An arginine on one strand of a DUF1874 domain-containing protein from Listeria marks the site in question, with aromatic rings and acidic side chains nearby. The binder is a nanobody, numbered sequentially rather than by an antibody scheme. All structures and binding effects here come from computation, not experiment.

Target: MELAILNSLVCTTEGVYKVERIDVETARKLLKSYHGNWKSYVGHASTANFLSAILKTKIQHSRATFQQRQYQTALCFKLFERVPEKTYYTEFDLERVDYTFFLMKKID

Starting nanobody: QVQLVESGGGLVQVGGSLRLSCVVSGSISRLNGMGWYRQAPGKRREMVADIFSNGSTYYAGSVKGRFTISRDNAKKTSYLQMNNVKPEDTGVYYCRLNRLNSYWGQGTQVTVSS

Predicted structure:
């Protein structure tokens, strides 16, 4: 099943979800374990570029609508502040923004 | 270089309280999310609590309602207030600074005794 990449922790369909917070290293390993079988639902280009720098993988922005399927995993990117609008982000830029990742699995 | 130093660990009776502190020192331009993890012997290190720059908090289900995380940005310090402790809370408690490269402290031992 395809991994969904979201820029928020939001339930799109009614049900029971298991949510856990993960670090950047775990998010990178998860993404690699899907071997490209993932889709981005990140709507803003600057957010997608920022996320791409964090995950070391090209994450395209997309206006696609997401509805989570039963047993589907979503990798949720949560920002706690605004991202400066840049095309390229250095490690210094990445360290200046507070964020985290969640895994959200629909179990029912 | 960035250093995280935990303190406040020790022996505490079941049902008692303990307050852990973590002070961040060194050359750091931005204080991001801060968290507490714990590891019991023979078990994986697990998340206990996180607090982010905007004040949002997250807790493991096993400690919710008993533990409170807080931060003092001026002192570059996070606190973990542990109330109504249980034997399963025994372990080494680690402070974490949430950055691109994770920073961890050396840990402080908490032992819950009857």
């Amino acid at each position: 099943m395809e991994l969904a990449i979201l820029n928020s922790l939001v339930c799109t369909t009614e049900g029971v979800y298991k949510v856990e917070r993960i670090d950047v290293e775990t998010a990178r390993k998860l993404l690699k374990s899907y071997h490209g079988n993932w889709k981005s639902y990140v709507g803003h280009a600057s957010t997608a570029n920022f996320l791409s720098a964090i995950l070391k993988t090209k994450i395209q922005h997309s206006r696609a609508t997401f509805q989570q399927r039963q047993y589907q995993t979503a990798l949720c990117f949560k920002l706690f502040e605004r991202v400066p609008e840049k095309t390229y982000y250095t490690e210094f830029d990445l360290e200046r923004v507070d964020y985290t990742f969640f895994l959200m699995k629909k179990i029912d | 270089q960035v250093q995280l130093v935990e303190s406040g660990g020790g022996l505490v009776q079941v049902g008692g309280s303990l307050r852990l502190s973590c002070v961040v020192s060194g050359s750091i331009s931005r204080l991001n999310g801060m968290g507490w993890y714990r590891q019991a012997p023979g078990k994986r290190r697990e998340m206990v609590a996180d607090i982010f720059s905007n004040g949002s908090t997250y807790y493991a289900g096993s400690v919710k309602g008993r533990f409170t995380i807080s931060r003092d940005n001026a002192k570059k310090t996070s606190y973990l207030q542990m109330n109504n402790v249980k034997p399963e809370d025994t372990g080494v408690y680690y402070c974490r600074l949430n950055r691109l490269n994770s920073y961890w402290g050396q840990g402080t031992q908490v032992t819950v005794s009857s």

## Candidate 1: position 50

Problem: How would you describe the impact of swapping the binder's aspartate 50 to leucine?

Solution: Strongly negative, most likely. Asp50, in CDR2, forms a salt bridge with that arginine, the target's Arg21. With leucine, no reliable pose emerges, presumably because a hydrocarbon cannot balance the charge.

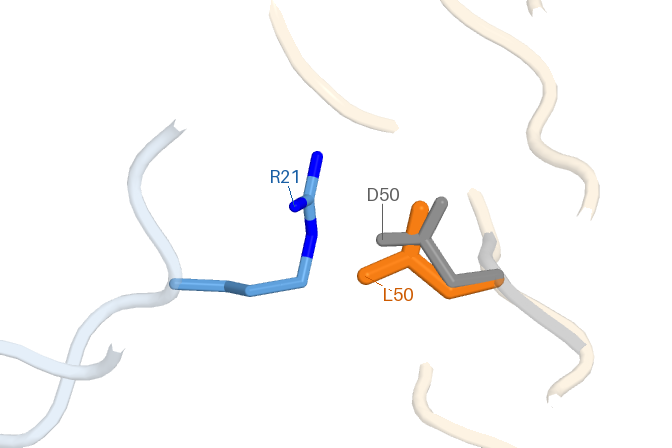
Aspartate 50 to leucine beside target Arg21, with the old side chain gray, the new one orange and target residues blue. These views use one predicted model apiece and draw its polar contacts as dashes; the text follows the consensus of the predictions, so the two can differ.

## Candidate 2: positions 30, 58 and 100

Problem: Consider arginine 30 to serine, tyrosine 58 to asparagine and leucine 100 to tyrosine. Do they raise, lower or preserve binding?

Solution: They lower predicted binding sharply, leaving no dependable pose. Originally, Arg30 in CDR1 pairs with target Glu81, Tyr58 in CDR2 rests on target Phe80 and Phe102, and Leu100 in CDR3 lies against the helix bearing target Leu94. All three change together, so none can take the blame alone.

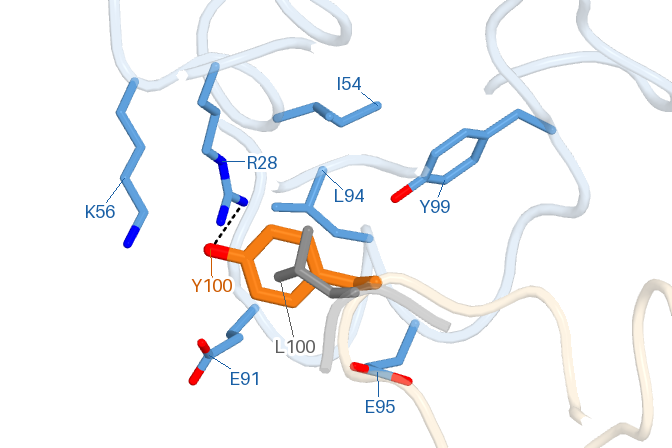
Leucine 100 to tyrosine near target Glu91, Leu94 and Glu95.

## Candidate 3: position 30

Problem: Would arginine 30 to lysine make a stronger or a weaker binder?

Solution: Stronger, the prediction suggests, and it becomes the current lead. Lysine keeps the positive charge, the salt bridge to target Glu81, and the packing and hydrogen bond at target Arg96. The binder's Ser29 gains a hydrogen bond to that same arginine, which may contribute.

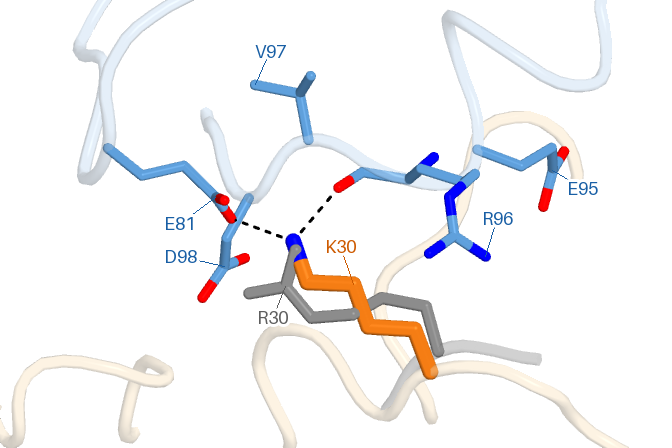
Arginine 30 to lysine beside target Glu81 and Arg96.

## Candidate 4: positions 53, 99 and 100

Problem: Should serine 53 to arginine, arginine 99 to isoleucine and leucine 100 to isoleucine be avoided?

Solution: As a set, yes: predicted binding drops. Arg53 reaches target Glu81 but gives up serine's side-chain hydrogen bond to target Asp98. In CDR3, Ile99 loses the salt bridge to target Glu95, and Ile100 retains only target Leu94. The binder's Asn54 and Ser56 also leave target Phe80. The losses apparently outweigh the gains.

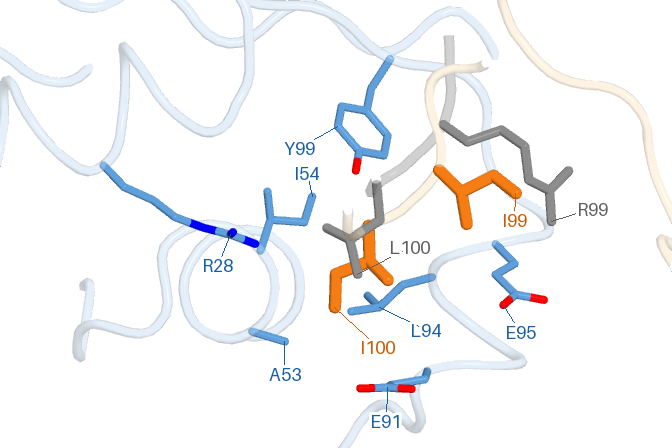
Leucine 100 to isoleucine and arginine 99 to isoleucine near target Leu94 and Glu95.

## Candidate 5: position 32

Problem: Does asparagine 32 to arginine make this binder stickier?

Solution: No, far less sticky in the model. Asn32, in CDR1, hydrogen-bonds to the backbone of target Glu95 and Val97. Arginine turns instead to target Glu81 and Arg96, both partners of the binder's Lys30. Lys30 loses hold of that arginine, and binder Arg99 loses its salt bridge to target Glu95. The positive side chains may be competing.

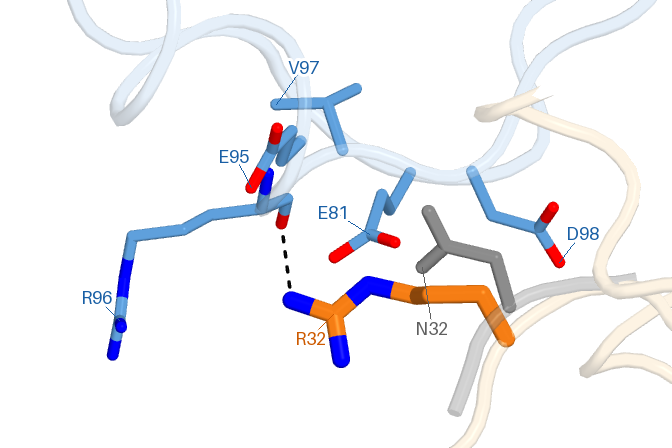
Asparagine 32 to arginine near target Glu81, Glu95 and Arg96.

## Candidate 6: position 52

Problem: Verdict on phenylalanine 52 to tyrosine?

Solution: Predicted to be beneficial, so the swap joins Lys30 in the current lead. This CDR2 ring still covers target Phe80, Asp98 and Thr100, while its new hydroxyl hydrogen-bonds to target Arg21 and Thr100. Tyrosine plausibly suits a patch that is both oily and polar.

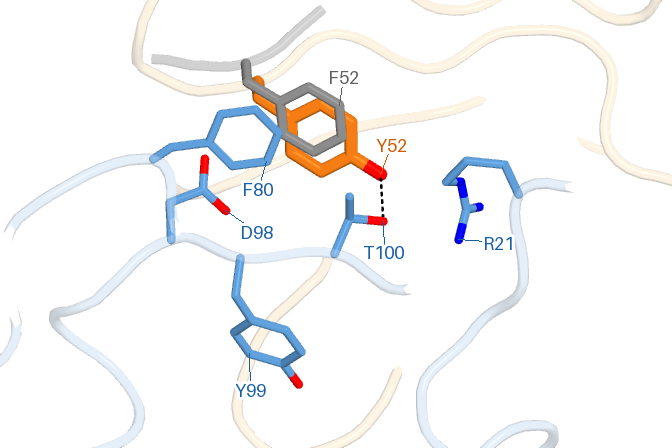
Phenylalanine 52 to tyrosine among target Arg21, Phe80, Asp98 and Thr100.

## Candidate 7: position 98

Problem: How would you describe the impact of asparagine 98 to glutamate?

Solution: Negative, most likely. This CDR3 residue trades a hydrogen bond to the backbone of target Tyr99 for a salt bridge with target Arg21. Binder Arg99 also loses its bond to that tyrosine, and Tyr52 its bond to target Thr100. Here the new charge pair seems not to repay the cost.

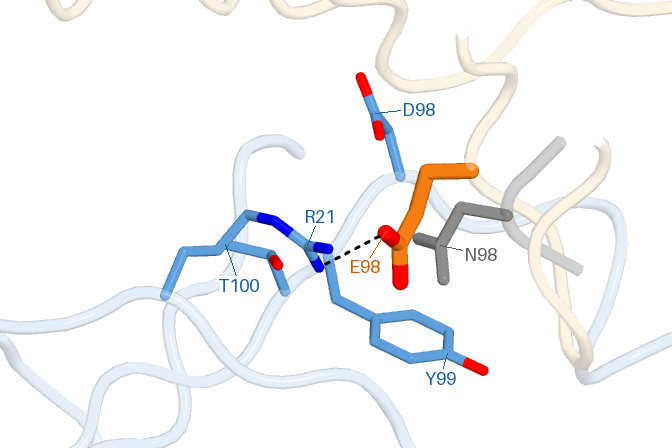
Asparagine 98 to glutamate near target Arg21 and Tyr99.

## Candidate 8: positions 33, 58 and 100

Problem: Consider glycine 33 to histidine, tyrosine 58 to alanine and leucine 100 to histidine. Do they raise, lower or preserve binding?

Solution: They lower modelled binding greatly, and the nanobody docks differently. The backbone bond from Gly33 in CDR1 to target Asp98 gives way to one with target Glu95. Ala58 cannot cover the target's phenylalanines, and His100 leaves the helix for target Tyr99. Any of these could drive the shift.

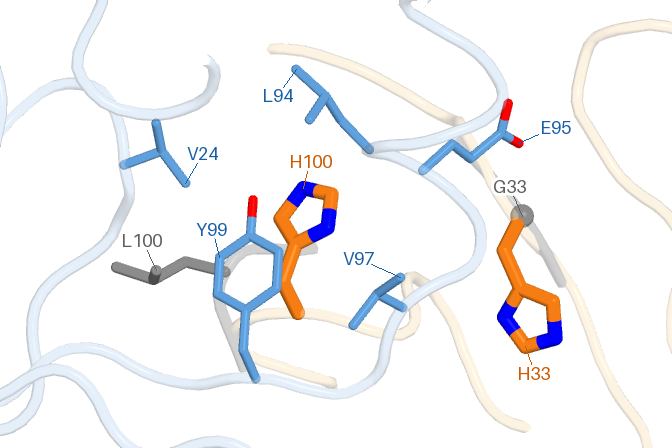
Leucine 100 to histidine and glycine 33 to histidine near target Leu94, Glu95 and Tyr99.

## Candidate 9: position 29

Problem: Would serine 29 to lysine make a stronger or a weaker binder?

Solution: Neither; the two are predicted to be about equivalent, and the current lead stands. Ser29, in CDR1, only grazes target Phe92 and Arg96, and lysine makes no lasting contact. There is probably little to lose at this edge.

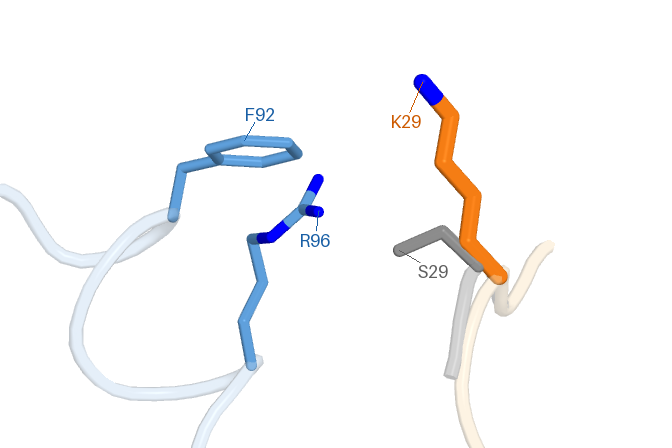
Serine 29 to lysine near target Phe92 and Arg96.

## Candidate 10: position 99

Problem: Should arginine 99 to serine be avoided?

Solution: Not necessarily; it is computed to be neutral, though it is not kept at this stage. Serine gives up the salt bridge to target Glu95 but retains the backbone bond to target Tyr99. New hydrogen bonds, from binder Ser29 to target Arg96 and binder Asn98 to target Asp98, may compensate.

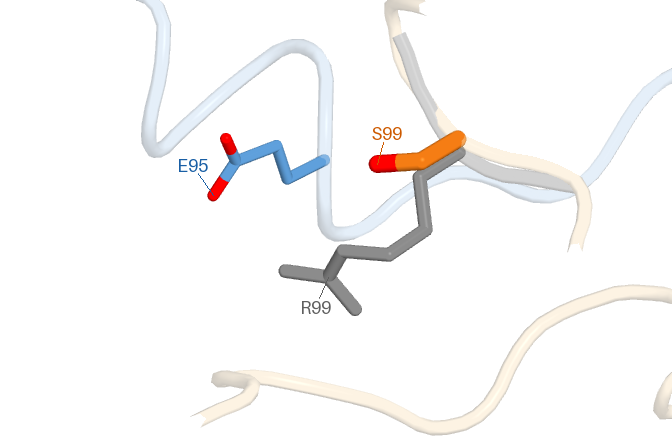
Arginine 99 to serine beside target Glu95.

## Candidate 11: positions 32, 98 and 99

Problem: Do asparagine 32 to arginine, asparagine 98 to glutamate and arginine 99 to serine together make this binder stickier?

Solution: Yes, stickier in the model, and all three enter the current lead. Arg32 now forms salt bridges with target Glu95 and Asp98 and bonds to the backbone of target Val97 and Tyr99. Binder Glu98 engages target Arg21 and Thr100, while Ser99 hydrogen-bonds to target Glu95.

Singly, two of these swaps hurt and one is neutral, so the predicted gain belongs to the combination. Perhaps removing the binder's Arg99 frees room beside the target's acids for Arg32.

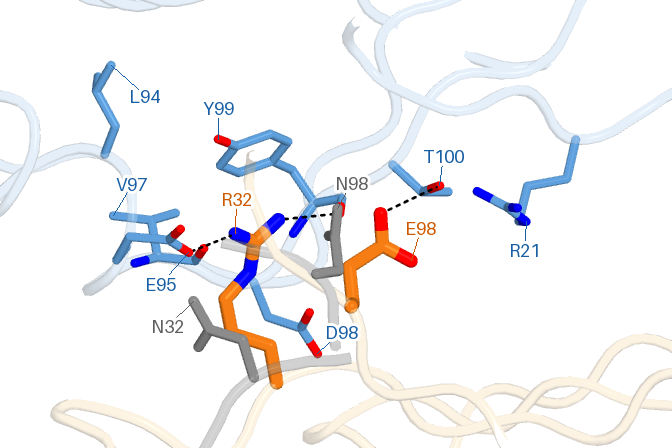
Asparagine 32 to arginine and asparagine 98 to glutamate near target Arg21, Glu95, Asp98 and Thr100.

## Candidate 12: positions 52, 54 and 98

Problem: Verdict on tyrosine 52 to proline, asparagine 54 to serine and glutamate 98 to asparagine?

Solution: Highly detrimental, by prediction, with no credible pose. In the current lead, Tyr52 and Asn54 both touch target Phe80, and Glu98 pairs with target Arg21. Losing the ring and the charge could each matter, and proline may distort CDR2.

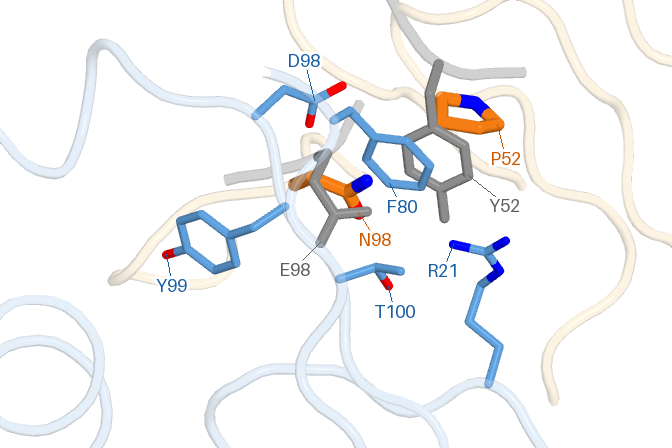
Glutamate 98 to asparagine and tyrosine 52 to proline near target Arg21, Phe80 and Thr100.

## Candidate 13: positions 29, 32 and 53

Problem: How would you describe the impact of serine 29 to tryptophan, arginine 32 to valine and serine 53 to asparagine?

Solution: Very negative, most likely; the model cannot place this variant confidently. Valine can make none of Arg32's salt bridges, and Ser53, another partner of target Asp98, changes too. Disruption around that acid is a reasonable guess, though tryptophan's bulk may also count.

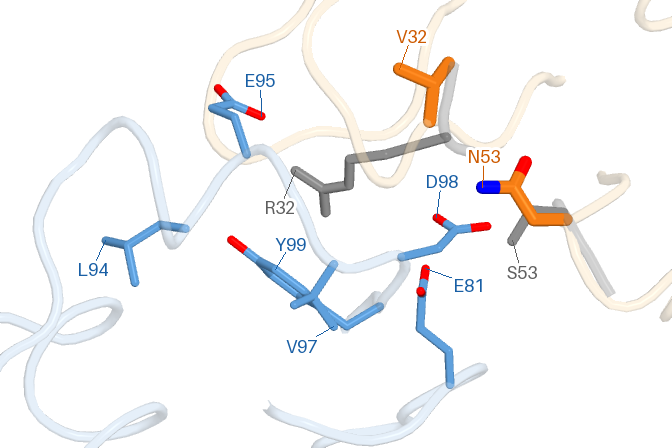
Arginine 32 to valine and serine 53 to asparagine near target Glu95 and Asp98.

## Candidate 14: positions 32, 33 and 52

Problem: Consider arginine 32 to asparagine, glycine 33 to lysine and tyrosine 52 to methionine. Do they raise, lower or preserve binding?

Solution: They lower predicted binding steeply. Asn32 forfeits both salt bridges, and Met52 touches target Phe80 and Thr100 but no longer Asp98. Lys33 does pair with target Asp98, yet that seems a poor substitute for the lost network.

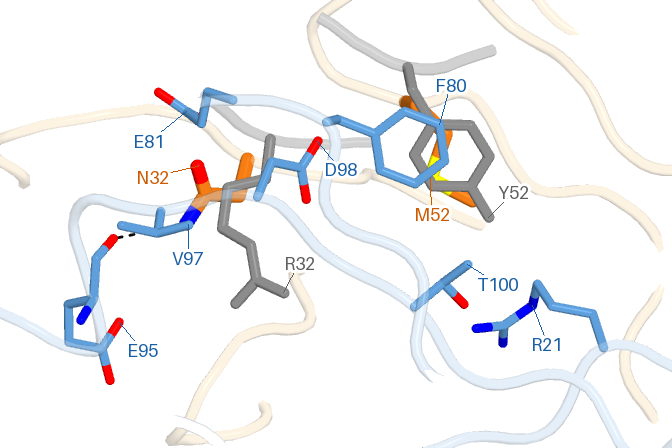
Arginine 32 to asparagine and tyrosine 52 to methionine near target Phe80, Glu95 and Asp98.

## Candidate 15: position 52

Problem: Would tyrosine 52 to valine make a stronger or a weaker binder?

Solution: Much weaker, the prediction suggests, with no trustworthy pose. Valine is probably too short to span target Phe80, Asp98 and Thr100 as either aromatic ring does.

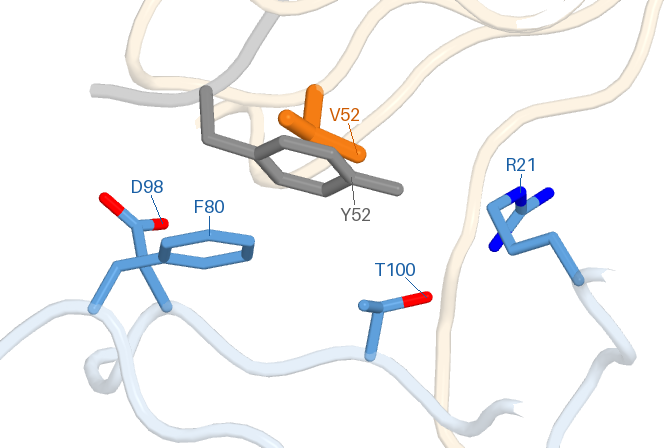
Tyrosine 52 to valine near target Phe80, Asp98 and Thr100.

## Candidate 16: position 100

Problem: Should leucine 100 to isoleucine be avoided?

Solution: Not necessarily; it is predicted to be neutral, and leucine stays. Isoleucine keeps the contacts with target Val24 and Glu95, losing target Leu94 but adding a backbone hydrogen bond to Val24. Either branched hydrocarbon appears to fit here.

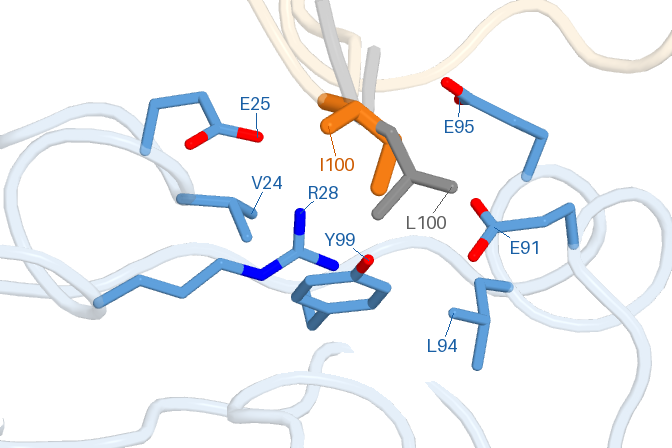
Leucine 100 to isoleucine near target Val24, Leu94 and Glu95.

## What the target wants

The best design overall is candidate 11, carrying Lys30, Arg32, Tyr52, Glu98 and Ser99. It has a confidently modelled interface and is predicted to bind far better than the starting nanobody.

Final nanobody: QVQLVESGGGLVQVGGSLRLSCVVSGSISKLRGMGWYRQAPGKRREMVADIYSNGSTYYAGSVKGRFTISRDNAKKTSYLQMNNVKPEDTGVYYCRLESLNSYWGQGTQVTVSS

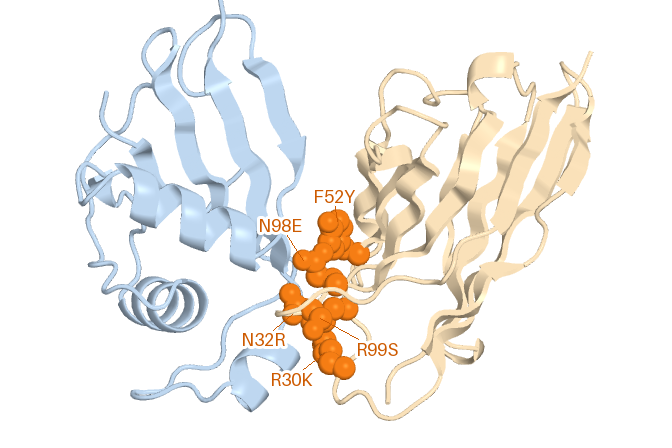
The final complex, with the target pale blue, the binder pale orange and the changed side chains as orange spheres.

The predictions favor an acid at binder position 50 facing target Arg21, and lysine at 30 facing target Glu81. They favor Arg32 against target Glu95 and Asp98, introduced together with binder Glu98 and Ser99. Position 52 does best with an aromatic ring, preferably tyrosine, over target Phe80 and Thr100, and position 100 accepts leucine or isoleucine. Binder Gly33 and Ser53, at target Asp98, and Tyr58, on the target's phenylalanines, seem worth keeping, although none is tested alone.

The predictions argue against a hydrocarbon at 50, a small side chain at 52, and adding Arg32 or Glu98 by itself. A new salt bridge is worth judging by the contacts it displaces as well as the one it makes.